# Editing a minibinder against CbpM

The target is the chaperone modulator CbpM from Alphaproteobacteria.

Target sequence: MMRWTAAQIVAEVGSVTHERLTVMVENGWVSPAIGPEGPAFDVLDKARIRLLCQLSDDLELDDETMPVVLSLLDQLYGLRRELKAIGTAIDRQPESVKADIRSAYKAFLDE

Starting binder: MDEEELAYKIVEKLVKHDAKVTSMTSGDSDDPFFDIIEKAIVKVIAEDFMKILRENLVDKEDE

Backbone model:
Amino acid sequence: MMRWTAAQIVAEVGSVTHERLTVMVENGWVSPAIGPEGPAFDVLDKARIRLLCQLSDDLELDDETMPVVLSLLDQLYGLRRELKAIGTAIDRQPESVKADIRSAYKAFLDE
Amino acid sequence: MDEEELAYKIVEKLVKHDAKVTSMTSGDSDDPFFDIIEKAIVKVIAEDFMKILRENLVDKEDE
């Protein structure tokens, strides 16, 4: 898995300064691994940093609003993980059961 | 921009980010059952997120 240093993130993302990136890490808004040259960011960390920049730069969210938005994002991640687990369990069921579940959910989507 | 439009843009960015991250971390599953469940959850979550954001943006922006 590829990892970037803080300097590499600043160079590649372009919309974040080193100072802003440090604040993001200190606030816990992004949580990179700790490598021998300091924080080591993976591809998910880079995507989250881009989101934080978009929220701040495009929508001008303040520091009081940003935690609310990130809490919603974290809830979405958790629900998606739980959805995958539930879907895996459902996938093991006979086709007649899966068909009934699909029909019920299709009706829900059309509400 | 008003609070409704701002909330919508926030939710849009969250959903787009989540879709991108999902594509990067899981294989492309074309199982229609998983897709239907995912769309239902995103639909319900987006409505709840809009409600939460409207309350937070109005209270902080006007007070």

Every structure and outcome here is a computed prediction, with no laboratory measurement behind it.

## 1. I37F and I45S

The starting binder is the reference until a variant improves on it. In its second helix, Ile37 lies against target Leu83 and Tyr105, and Ile45 against target Leu76 and Leu79. Together, I37F and I45S are predicted to be deleterious. Phe37 keeps the same partners, while Ser45 only grazes Leu76. Lost hydrophobic contact is a likely cause, though neither edit is tested alone.

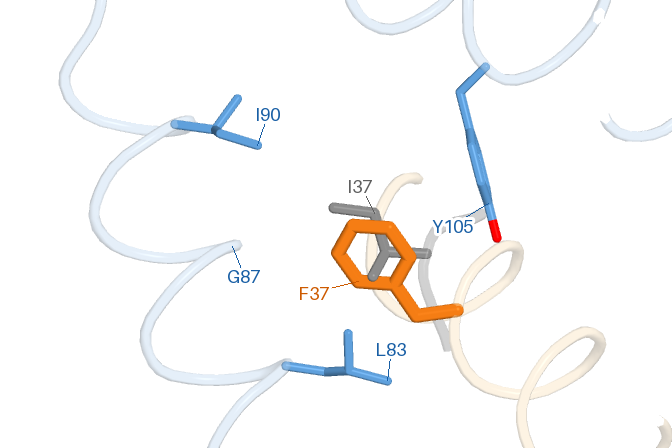
I37F with target Leu83, Gly87, Ile90 and Tyr105, showing the old side chain gray, the new orange and target residues blue. In every panel, a dashed line is a polar contact in that particular model; the text goes by what most predictions agree on, which may be fewer bonds.

## 2. F49L

Binder Phe49, in helix 2, rests on target Leu72 and Leu76. The edit is predicted to be deleterious. Leucine reaches only Leu72, suggesting that spanning this patch takes a larger side chain.

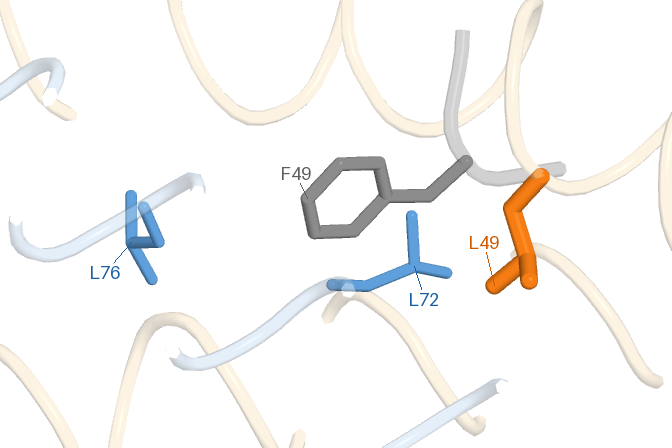
F49L beside target Leu72 and Leu76.

## 3. K13L

In helix 1, binder Lys13 lies along target Gln54, Leu55 and Leu59 and forms a salt bridge with Asp58. The predicted effect is neutral, so the reference stays. Leucine retains Gln54 and Leu59, and the salt bridge appears dispensable.

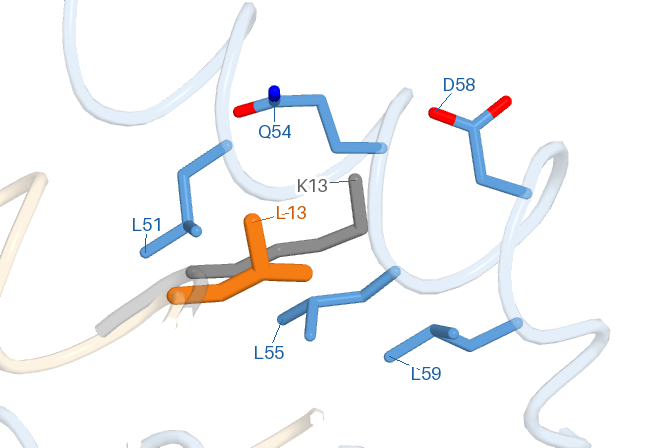
K13L near target Gln54, Asp58 and Leu59.

## 4. M1W and V42W

The binder's terminal Met1 brushes target Leu59, while its Val42, in helix 2, has no consistent partner. Two tryptophans here are predicted to be strongly deleterious. No reliable pose emerges, so contacts cannot explain why.

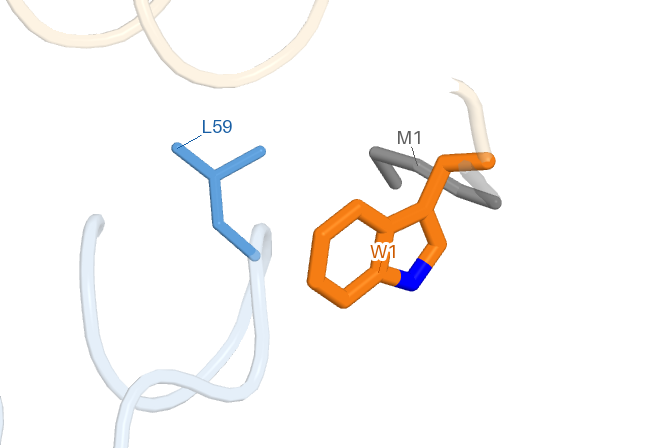
M1W beside target Leu59.

## 5. K13R and E38Q

Binder Lys13 pairs with target Asp58, and binder Glu38, in helix 2, with target Arg80. This variant is predicted to be neutral and is not kept. Arg13 preserves its salt bridge and Gln38 hydrogen-bonds to Arg80, so both plausibly serve as polar substitutes.

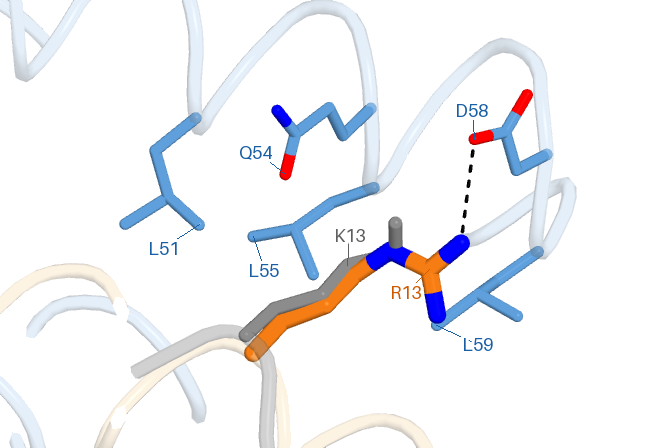
K13R near target Leu55, Asp58 and Leu59.

## 6. K9F

Binder Lys9, in helix 1, leans on target Leu59. Phenylalanine is predicted to be strongly deleterious. The binder cannot be placed with confidence, leaving the cause unknown.

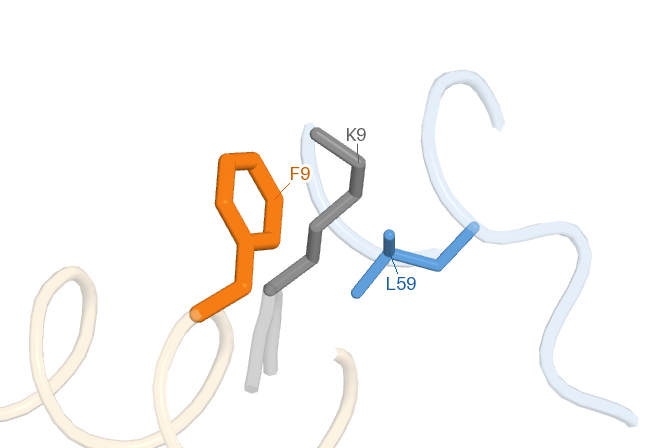
K9F beside target Leu59.

## 7. I41F

Midway along helix 2, binder Ile41 touches target Leu83. The edit is predicted to be beneficial, and this variant becomes the reference. Phe41 keeps Leu83 and adds target Leu76, Leu79 and Arg80. Its broad ring probably fills a largely hydrophobic space that isoleucine leaves open.

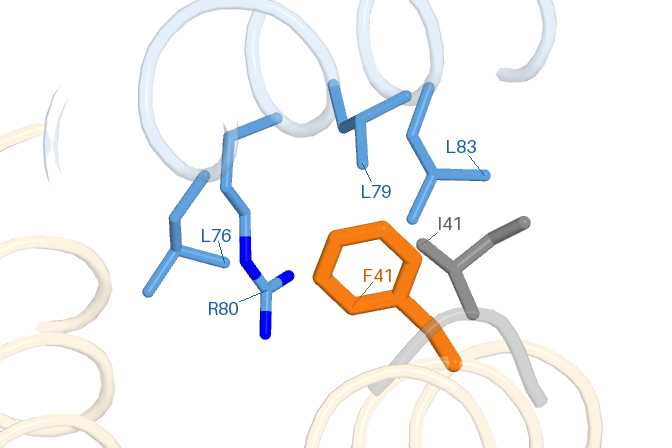
I41F among target Leu76, Leu79, Arg80 and Leu83.

## 8. I10L

Binder Ile10, in helix 1, sits against target Leu61 and Val69. Its isomer leucine is predicted to be strongly deleterious. Leu10 keeps both partners and adds target Leu59, while binder Ile45 loses target Leu76. The contacts hardly explain so large a drop, though side-chain branching may matter.

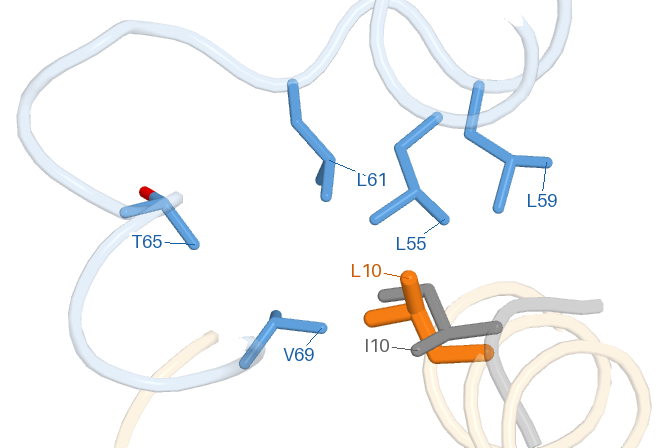
I10L among target Leu59, Leu61 and Val69.

## 9. I36V and F49V

In helix 2, binder Ile36 meets target Arg102 and Lys106, and binder Phe49 spans target Leu72 and Leu76. Shrinking both is predicted to be strongly deleterious. Val36 keeps only Arg102, and Val49 scarcely reaches Leu72. Lost packing fits the F49L result, although both edits may contribute.

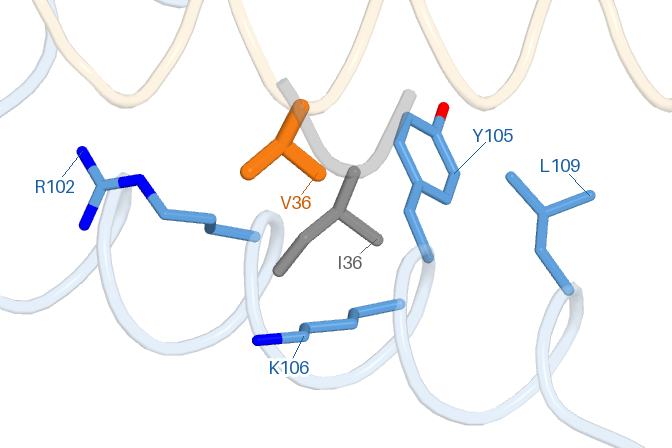
I36V near target Arg102, Tyr105 and Lys106.

## 10. F34L and N56Y

Toward opposite ends of helix 2, binder Phe34 touches target Gly87 and binder Asn56 touches target Val68. The pair is predicted to be beneficial, and both edits join I41F in the reference. Leu34 only skims Gly87, while Tyr56 covers target Thr65 and Val68. The added aromatic surface may help, but the edits' effects cannot be separated.

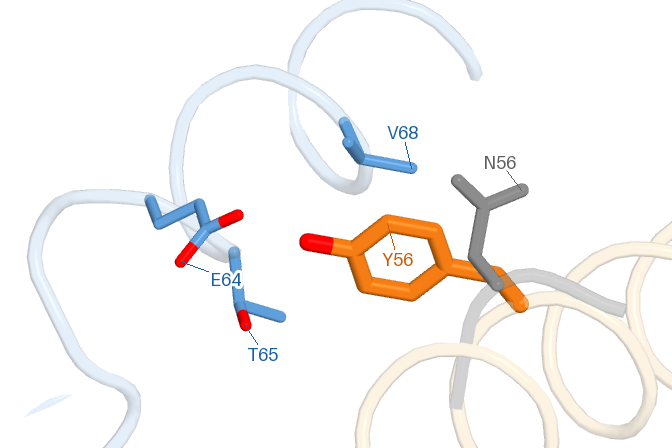
N56Y beside target Glu64, Thr65 and Val68.

## 11. F33Y and L53M

In helix 2, binder Phe33 contacts target Ile101, Arg102 and Tyr105, and binder Leu53 contacts target Leu72. The prediction for this pair is deleterious. Tyr33 keeps Arg102 but trades its other partners for target Glu95 and Lys98, hydrogen-bonding to Glu95. Met53 adds target Val69. Possibly the new polar contacts fail to repay the hydrophobic packing lost at position 33.

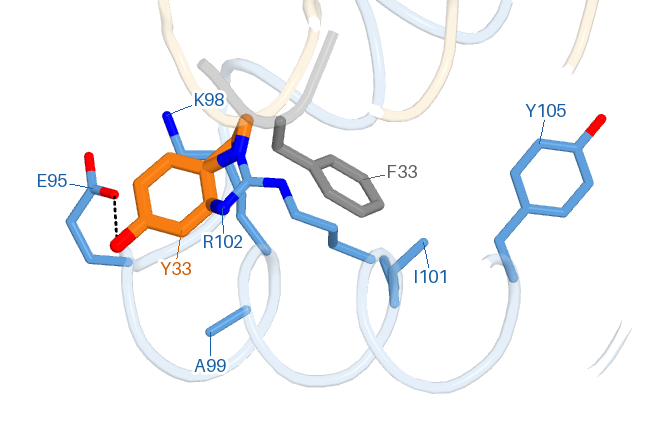
F33Y near target Glu95, Lys98, Ile101 and Arg102.

## 12. F49W and E63R

Binder Phe49 covers target Leu72 and Leu76, while the binder's terminal Glu63 has no stable partner. Predicted to be neutral, these edits are not retained. Trp49 keeps both leucines and adds target Leu73, and Arg63 pairs with target Glu64. Contacts lost by binder Val21 and Thr22 may offset these gains.

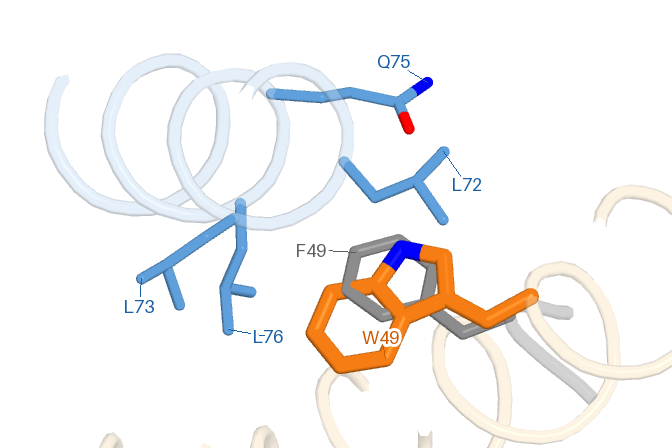
F49W among target Leu72, Leu73 and Leu76.

## 13. K60A

At the end of helix 2, binder Lys60 forms salt bridges with target Asp62 and Glu64. Alanine is predicted to be deleterious. It makes no lasting contact, suggesting that this acidic target loop favors a positive partner.

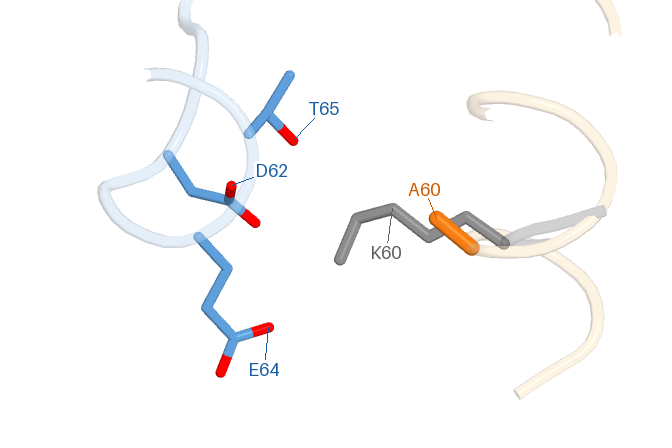
K60A near target Asp62, Glu64 and Thr65.

## 14. H17Y

Binder His17, in helix 1, nestles against target Ala47, Leu51 and Leu73. The edit is predicted to be deleterious. Tyr17 keeps these and adds target Arg48, but binder Val21 loses target Leu44. The larger ring may disturb neighboring packing.

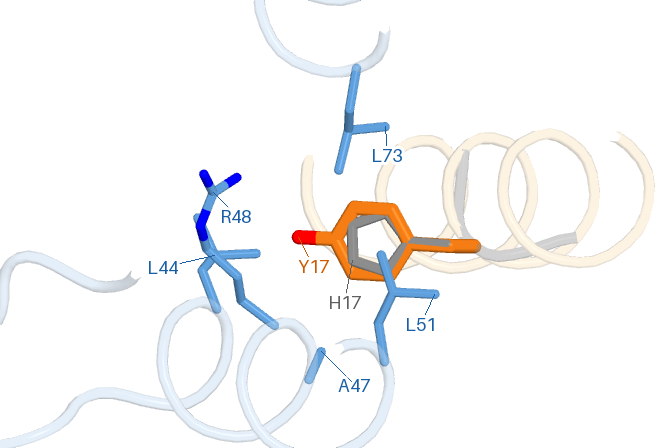
H17Y among target Ala47, Arg48, Leu51 and Leu73.

## 15. K13L and D18A

In helix 1, binder Lys13 pairs with target Asp58, while binder Asp18 touches target Leu76 and pairs with Arg80. Removing both charges is predicted to be deleterious. Both salt bridges vanish, and Ala18 rests on target Leu76 and Tyr77. Since K13L alone is neutral on an earlier reference, D18A is the likelier cause.

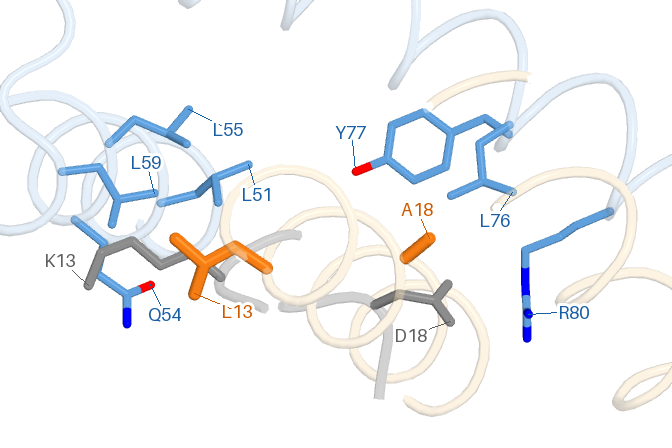
K13L and D18A with target Gln54, Leu59, Leu76, Tyr77 and Arg80.

## 16. D18A and L34E

Binder Asp18 bridges to target Arg80, and binder Leu34 lightly touches target Gly87. This combination is predicted to be strongly deleterious. Ala18 retains only target Leu76, and Glu34 finds no regular partner. The missing salt bridge is again suspect, and the new charge may add to the cost.

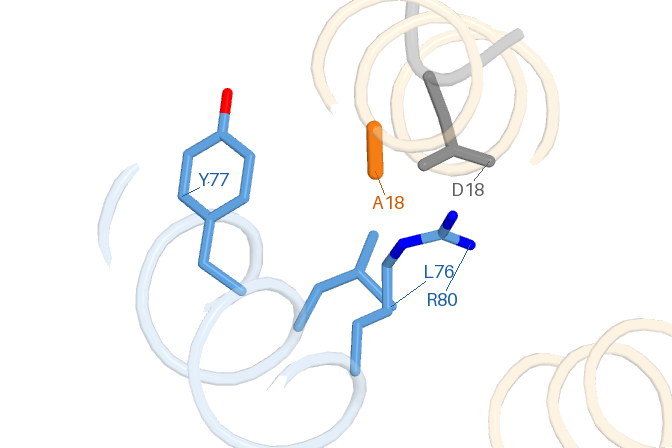
D18A beside target Leu76, Tyr77 and Arg80.

## 17. K13R

Binder Lys13 runs along target Gln54, Leu55 and Leu59 and pairs with Asp58. Arginine alone is predicted to be neutral, so lysine remains. Arg13 holds the salt bridge and both leucines, apparently doing much the same job.

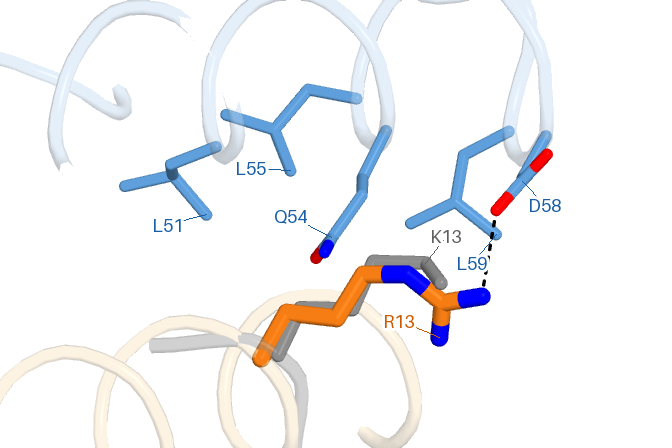
K13R with target Gln54, Leu55, Asp58 and Leu59.

## 18. H17M and F33D

Binder His17 contacts target Ala47, Leu51 and Leu73, and binder Phe33 contacts target Ile101, Arg102 and Tyr105. The variant is predicted to be strongly deleterious and yields no dependable pose. Placing a charge against hydrophobic residues could be costly, but there are no contacts to confirm this or single out either edit.

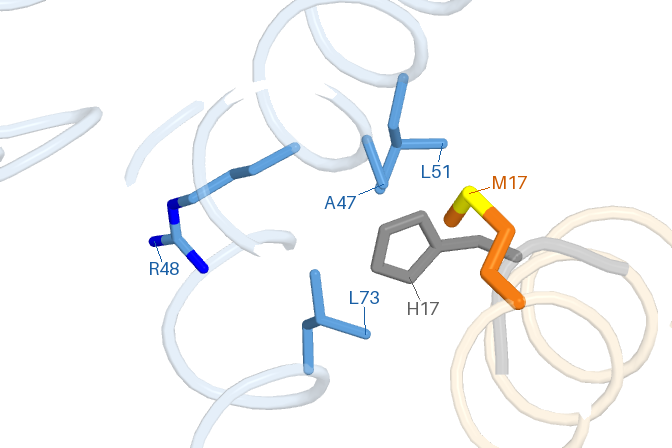
H17M, overlaid on the earlier design's pose, with target Ala47, Arg48, Leu51 and Leu73.

## 19. F33M and E38N

Binder Phe33 rests on target Ile101, Arg102 and Tyr105, while binder Glu38 by now only grazes target Arg80 and Leu83. These edits are predicted to be beneficial, and both enter the reference. Met33 contacts target Ile90, Lys98, Ile101 and Arg102, and Asn38 hydrogen-bonds to Arg80. Flexible hydrophobic packing, the hydrogen bond or both may account for the gain.

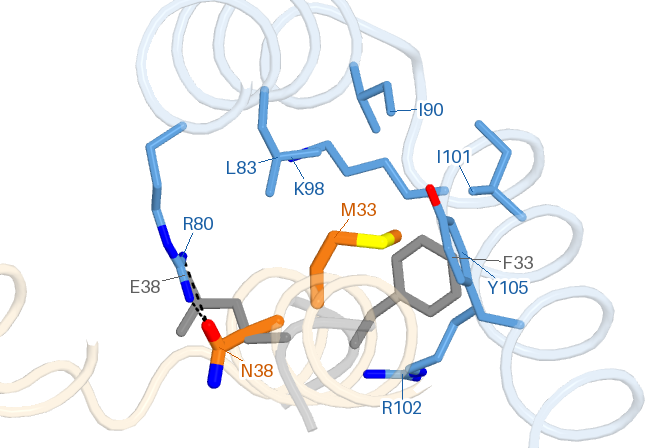
F33M and E38N with target Arg80, Ile90, Lys98, Ile101 and Arg102.

## The final design and what CbpM favors

The best design carries F33M, F34L, E38N, I41F and N56Y, and is predicted to be far better than the start, with a confidently modelled interface.

Final binder: MDEEELAYKIVEKLVKHDAKVTSMTSGDSDDPMLDIINKAFVKVIAEDFMKILREYLVDKEDE

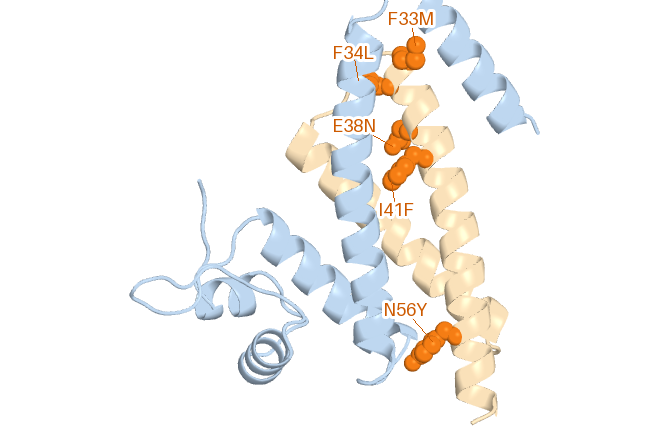
The final complex, with the target pale blue, the binder pale orange and side chains that differ from the start as orange spheres.

The predictions favor hydrophobic coverage of the target's leucine-rich stretch from Leu72 to Leu83. The clearest support is for phenylalanine at binder position 41 and a large aromatic at 49. Paired edits also point, less firmly, to Met33, Ile36, Asn38, Ile45 and Tyr56 along the binder's second helix. In its first helix, Lys9, Ile10 and His17 are preferred over the replacements tried.

Among charged positions, the predictions favor binder Lys60 beside the target's acidic loop and probably binder Asp18 opposite target Arg80, while binder position 13 accepts lysine, arginine or leucine. They argue against shrinking Phe49 and, more tentatively, against acidic residues at 33 or 34 and tryptophans at 1 and 42. They also caution against choosing edits for extra contacts alone: I10L and H17Y both gain partners, yet both are predicted to be deleterious.